# Side-chain swaps in a minibinder against a phage head morphogenesis domain-containing protein

The target is a phage head morphogenesis domain-containing protein from Ralstonia pickettii.

Target sequence: MLKRLLGFATGTKTKVQKAAEKVCIPVGFANYTAADFASQFNIDPIMAQRVAMDYAALFSNGSAQQFGAAVAARPRDLAHLSDLIASRYGLVKENAVPISRFFSMVAIAREAQRRMVELSITKAAWVSLEGVPFACHSALSGTEFNPQIGLRTEGEFVLPATRFDCQCFYQVKLDF

Starting binder sequence: MDLKEIYEELKKGKIGSPEERKEAFRLLVKDFAKGAPNPEVVRRFVKGNAEKLGVDPDDFTEDEVDEIVREAD

Folding the sequences together gives this model.
């Protein structure tokens, strides 16, 4: 029985560890917590925890979460996505819109990242939008970075359109 | 031919006719558009990179870029 206690502890950790390993935030994306989502979207902590789990599910390979696959299938159809999110979280549709915009933005940025990896493209220039006087990340505009991982800032890698309210994008610069 | 093969053939200059290069580039742009948040990103990709891949960027009108974006959706 004592040798099974060691196996018991190992087996239990393995199952919990494997469940936790399904939730992996790629480099360049924010490691947002439930508290971050609660603050950003003005939602209660239980709902924020669900949003945080669904956020992580957007990055799952192999469609471990049906919701992540649904977002990835039509990431630009905001009306559809807002309906899906309103239904999923029990929200009035107007309160689902900000979440749907964020999930859309992240899903598109992840798809772009996958293409940069697939094509081995390692050079891009940051572009901040000109439509506002203080566009997010305006100091980064024109800066070259590897679009597979992001621009290193203050100890982390940041891709355009991966942080709350970011409207930046990038221009690929083929170099060969 | 898959996306990576198309890209590599364009890089090598192995696609011989201008018409074939334009069509291959169109497929590349269509796939790129799936990760673009708006059509301006696609237009900048074409303008900035078509010539590097042996393609005349002026062969892609604004209407044609809009069509490619719509097809990618």
């Amino acid at each position: 029985m004592l040798k099974r206690l060691l196996g018991f502890a190992t087996g239990t950790k393995t199952k919990v560890q494997k469940a936790a390993e399904k939730v992996c935030i790629p480099v360049g994306f924010a490691n947002y917590t439930a508290a971050d989502f609660a603050s950003q979207f003005n939602i209660d902590p239980i709902m924020a925890q669900r949003v945080a789990m669904d956020y992580a599910a957007l990055f799952s390979n192999g469609s471990a979460q049906q919701f992540g696959a649904a977002v990835a299938a039509r990431p630009r159809d905001l009306a559809h996505l807002s309906d899906l999110i309103a239904s999923r979280y029990g929200l009035v549709k107007e309160n689902a819109v900000p979440i749907s915009r964020f999930f859309s933005m992240v899903a598109i940025a992840r798809e772009a990242q996958r293409r940069m990896v697939e094509l081995s493209i390692t050079k891009a220039a940051w572009v901040s939008l000109e439509g506002v006087p203080f566009a997010c990340h305006s100091a980064l505009s024109g800066t070259e970075f590897n679009p597979q991982i992001g621009l290193r800032t203050e100890g982390e890698f940041v891709l355009p359109a991966t942080r709350f309210d970011c409207q930046c994008f990038y221009q690929v610069k083929l170099d060969f | 031919m898959d996306l990576k093969e198309i890209y590599e053939e364009l890089k090598k200059g192995k696609i011989g006719s201008p018409e074939e290069r334009k069509e291959a580039f169109r497929l590349l742009v269509k796939d790129f558009a799936k990760g673009a948040p708006n059509p301006e990103v696609v237009r900048r990709f074409v303008k900035g990179n078509a010539e590097k891949l042996g393609v005349d960027p002026d062969d892609f009108t604004e209407d044609e870029v809009d069509e490619i974006v719509r097809e990618a959706d």

All structures and effects described here are computed predictions, and none has been confirmed by experiment.

## Binder helix 3 and the end of helix 2

The first trial, Glu40Arg in binder helix 3, ranks far worse than the parent sequence, meaning the best design so far. Glu40 has no stable target contact, and arginine only grazes target Leu129 and Phe169. Binder Lys52 and Leu53 lose target Leu174, so the charge reversal may unsettle the helix. The swap is dropped.

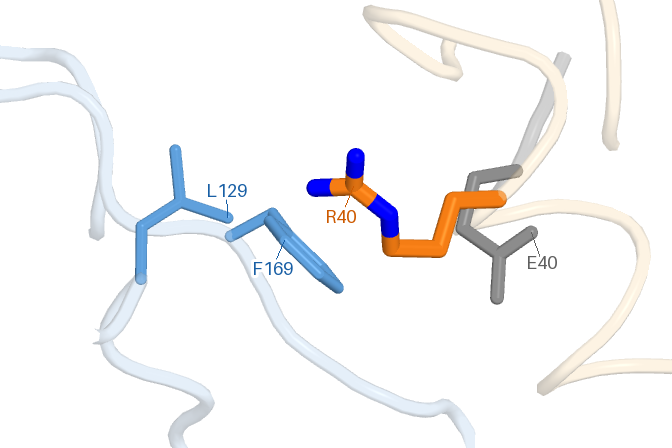
Glu40Arg near target Leu129 and Phe169, with the old side chain gray, the new one orange and target residues blue. Dashes in these pictures mark polar contacts in a single prediction; the text follows the consensus of the predictions, so the two can differ.

Arg44Tyr, one turn along, is predicted to be damaging. Tyrosine keeps arginine's packing on target Phe169 and Gln171, adding Val127 and a backbone hydrogen bond to Gln171. However, binder Tyr7 leaves target Leu119 and binder Phe32 leaves target Met116, losses that may outweigh the local gain. Arg44 stays.

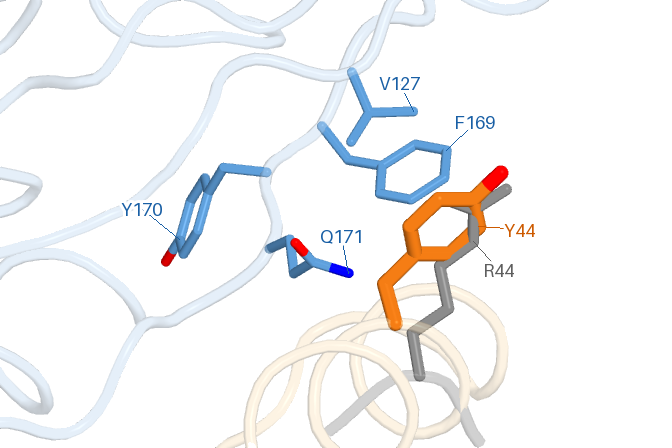
Arg44Tyr with target Val127, Phe169, Tyr170 and Gln171.

With Gly35Asp, at the end of helix 2, the modelled interface deteriorates sharply. Glycine lies just against target Arg76, Ile108, Glu111, Ala112 and Arg115, whereas the variant cannot be placed reliably. Crowding, or repulsion from Glu111, could explain this, and glycine remains.

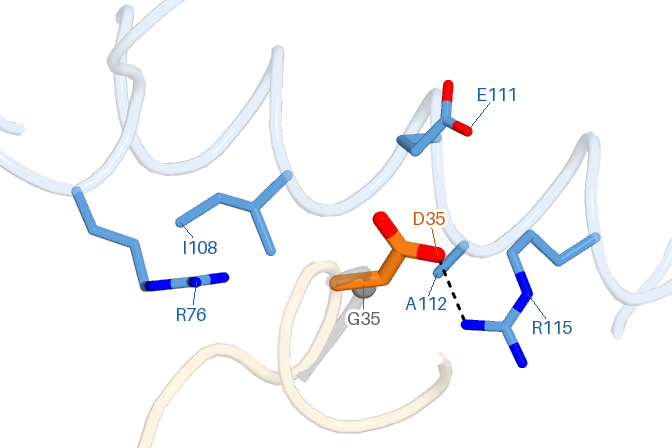
Gly35Asp with target Arg76, Ile108, Glu111, Ala112 and Arg115.

For Phe45Asn in helix 3, the predicted effect is positive. Phenylalanine rests on target Val172; asparagine hydrogen-bonds to the backbone of Tyr170 and Val172 and packs against Gln171. A small amide plausibly suits this strand because it can satisfy exposed backbone groups, which a phenyl ring cannot. The swap joins the parent sequence.

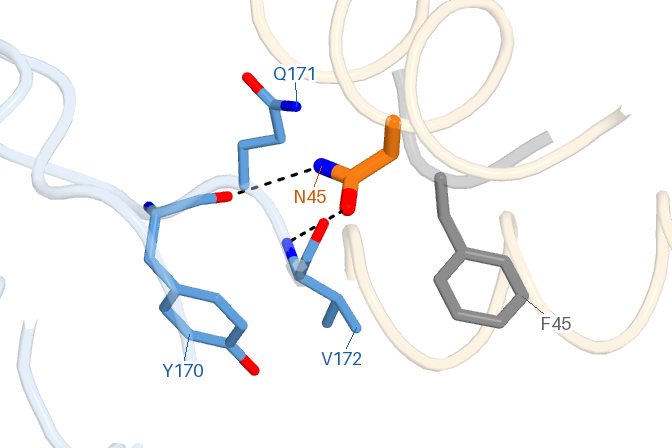
Phe45Asn with target Tyr170, Gln171 and Val172.

Gly35Ser/Glu40Arg ranks worse. Serine presses against target Glu111 and Ala112, where glycine made only light contacts nearby, and arginine trades a slight touch on target Leu129 for a hydrogen bond to the Glu130 backbone. Binder Ala36 loses target Phe169 and binder Asn38 loses Leu129, suggesting a displaced loop. Neither swap is kept, and their effects cannot be separated here.

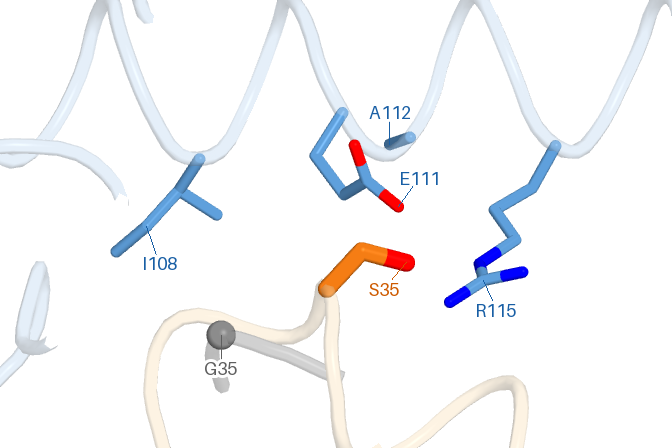
Gly35Ser with target Ile108, Glu111, Ala112 and Arg115, the old binder laid onto the new pose.

## Around target Arg76

Val69Phe/Asp73Gln, at the binder's C-terminal end, is predicted to be advantageous. Val69 has no lasting contact and Asp73 only brushes target Arg76. Afterwards, Phe69 grazes that arginine, while Gln73 packs on it and forms a hydrogen bond. Binder Lys34 also regains a backbone hydrogen bond to it. Fuller engagement of Arg76 may explain the gain, although neither swap is isolated. Both are carried forward.

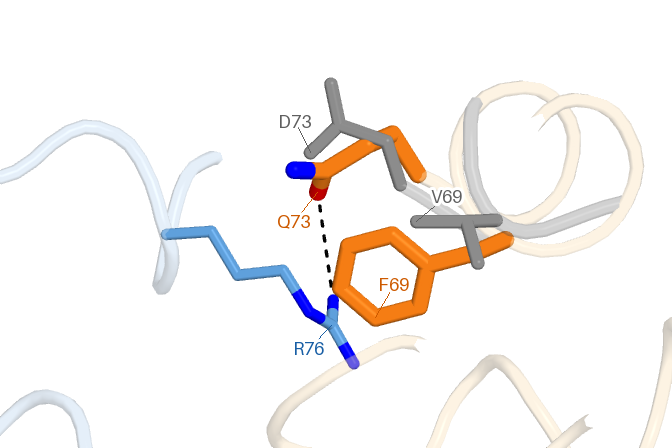
Val69Phe/Asp73Gln with target Arg76, the old binder laid onto the new pose.

Gly35Ser alone has a negative predicted effect. Serine replaces glycine's light contacts with packing on target Ala112 and Phe169 and a backbone hydrogen bond to Arg76, but binder Glu40 and Arg44 come away from Phe169. Even a small side chain appears to disturb the fit, so the parent sequence stands.

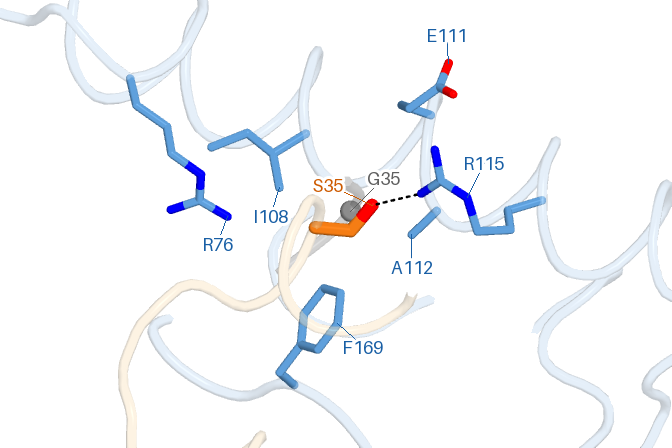
Gly35Ser with target Arg76, Ile108, Glu111, Ala112, Arg115 and Phe169.

## The target's nonpolar surface

With Phe32Trp/Val41Met, the modelled interface improves. In helix 2, tryptophan retains phenylalanine's contacts with target Met116, Ile121, Val172 and Leu174, giving up Leu119. In helix 3, methionine keeps valine's contact with target Phe169 and also reaches Tyr170. The larger side chains probably fill this hydrophobic surface more completely, though their separate contributions are unknown. Both enter the parent sequence.

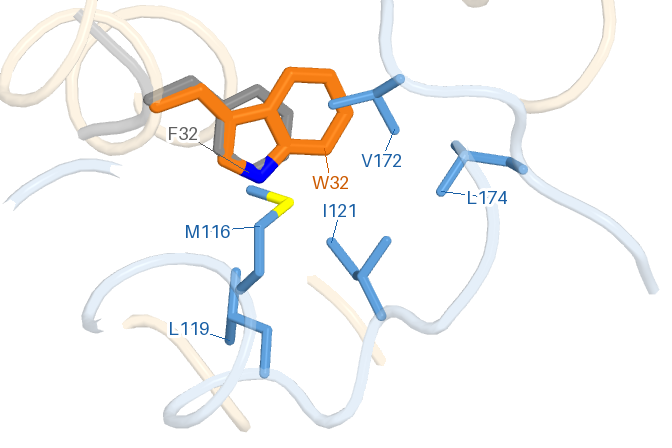
Phe32Trp with target Met116, Leu119, Ile121, Val172 and Leu174.

Lys4His/Gly35Asn ranks far worse and is discarded. In the parent sequence, Lys4 of helix 1 lies against target Glu118 and Gly35 sits close to the target helix; the variant has no dependable binding geometry. Crowding at position 35 would fit the earlier trials, but histidine may also contribute.

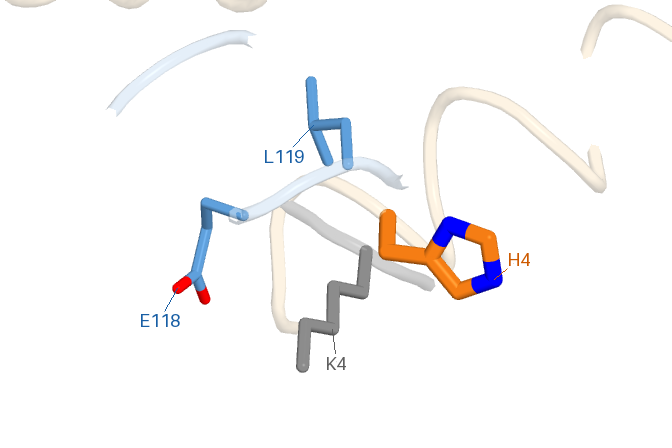
Lys4His with target Glu118 and Leu119, the variant laid onto the earlier design's pose.

Pro37Val/Leu53Met is predicted to be severely damaging. Pro37, in the loop before helix 3, packs on target Phe169, and Leu53 covers target Leu174 and Phe176. The variant's position is too uncertain to assign new contacts. Losing proline's rigidity or leucine's branched shape could matter, and both residues are retained.

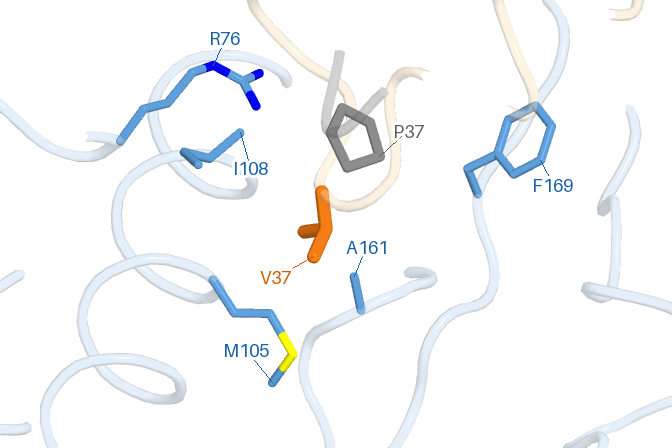
Pro37Val with target Arg76, Met105, Ile108, Ala161 and Phe169.

## Binder helices 1 and 2

Leu28Ile in helix 2 is predicted to be tolerated, ranking about level with the parent sequence. Isoleucine firms up leucine's marginal contact with target Leu119, but this exchange of similar hydrophobic residues brings no clear benefit and is not adopted.

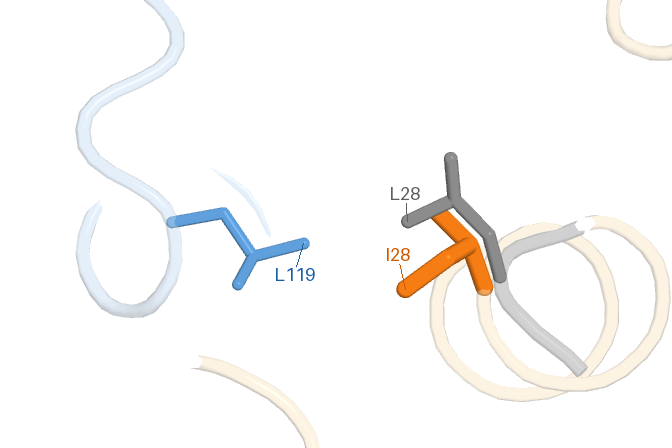
Leu28Ile with target Leu119.

For Lys11Asn in helix 1, the predicted effect is strongly negative. Both residues pack on target Phe176, so the local contact does not explain the result. Binder Leu3 and Tyr7 lose target Leu119, hinting that asparagine, shorter and less suited to helices, shifts helix 1. Lys11 stays.

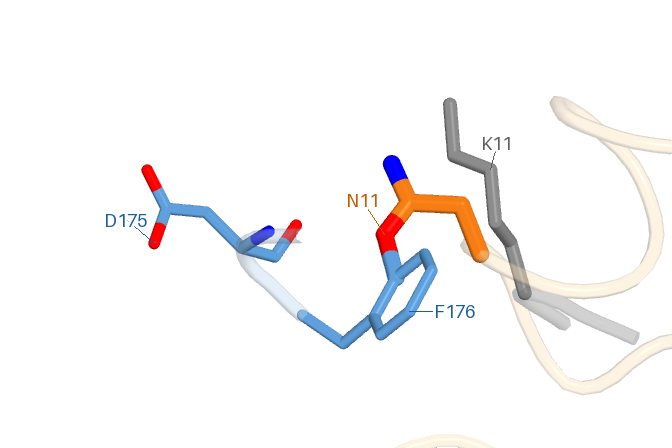
Lys11Asn with target Asp175 and Phe176.

Gly35Ser/Ala36Met also ranks far worse. Serine packs on target Glu111 and Ala112, which glycine only skims, and methionine preserves alanine's backbone hydrogen bond to Arg76. Binder Leu3 and Tyr7 separate from target Leu119, and binder Trp32 from Met116. Added bulk at this turn may tilt the binder, although methionine's share is unresolved. Neither swap is kept.

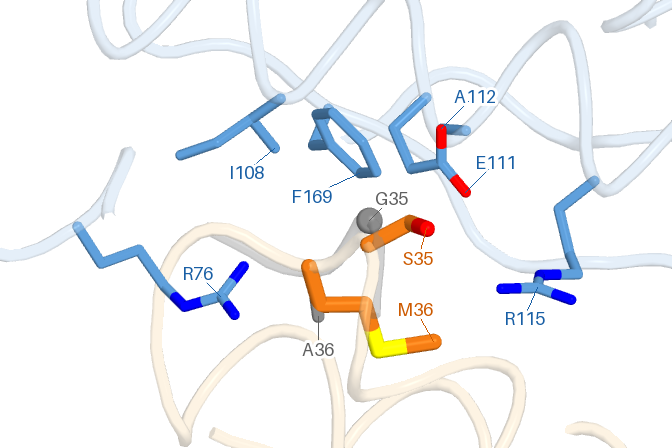
Gly35Ser/Ala36Met with target Arg76, Ile108, Glu111, Ala112, Arg115 and Phe169.

## Along the target's C-terminal segment

With Glu40Tyr/Asn49His, both in helix 3, the modelled interface deteriorates greatly. In the parent sequence, Glu40 rests on target Phe169 and Asn49 hydrogen-bonds to the backbone of target Val172 and Leu174. No reliable arrangement emerges for the variant. Histidine may fail to reproduce the amide's bonds, or tyrosine may not fit, and the pair is dropped.

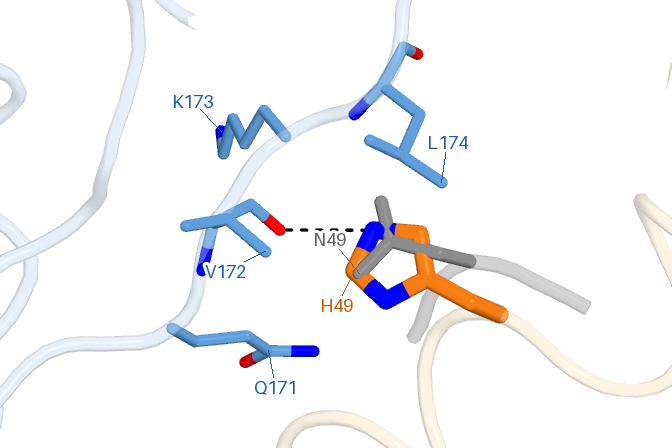
Asn49His with target Gln171, Val172, Lys173 and Leu174.

Asp31Gln/Leu53Met is predicted to be highly damaging. Glutamine reduces the helix 2 salt bridge with target Arg115 to a hydrogen bond, while methionine keeps leucine's contacts with target Leu174 and Phe176. The lost charge pairing is a plausible cause, but Leu53Met occurs in two poorly ranked pairs and cannot be excluded. The parent sequence is unchanged.

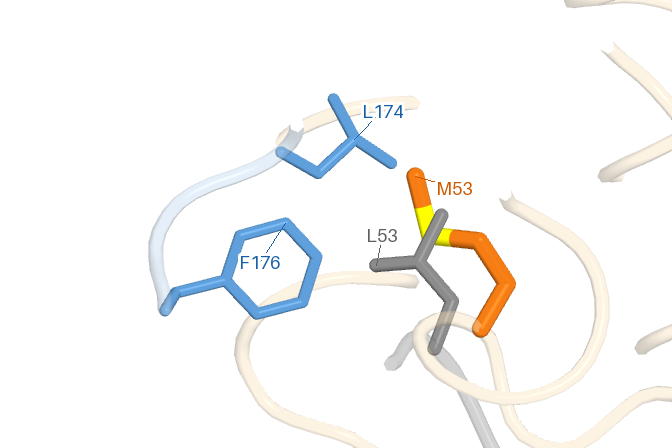
Leu53Met with target Leu174 and Phe176.

## The resulting design and the target's preferences

The best design carries Phe32Trp/Val41Met/Phe45Asn/Val69Phe/Asp73Gln. It ranks far better than the starting binder, and its interface is predicted with confidence.

Final binder sequence: MDLKEIYEELKKGKIGSPEERKEAFRLLVKDWAKGAPNPEMVRRNVKGNAEKLGVDPDDFTEDEVDEIFREAQ

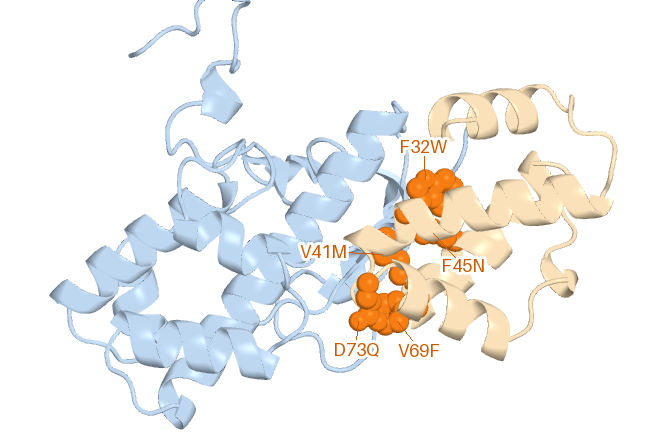
The whole final complex, with the target pale blue, the binder pale orange and side chains that differ from the start as orange spheres.

The predictions favor hydrophobic coverage combined with small amides along the target's exposed backbone. Binder position 32 suits a large aromatic residue against target Met116, Ile121, Val172 and Leu174, and position 41 a long nonpolar chain against Phe169 and Tyr170, a preference seen only for the two together. Binder Leu3 and Tyr7 cover target Leu119, while binder Lys11, Lys52 and Leu53 meet target Phe176. Asparagines at binder positions 45 and 49 bond to the target backbone at Val172 and, for Asn49, Leu174.

The favored design also offers an acidic Asp31 to target Arg115, and engages target Arg76 through the binder's backbone near the end of helix 2 and through Gln73. The predictions argue most consistently against any of the tested replacements for binder Gly35. They also disfavor arginine at 40, tyrosine at 44 and asparagine at 11, and more generally any new local contact that costs packing elsewhere.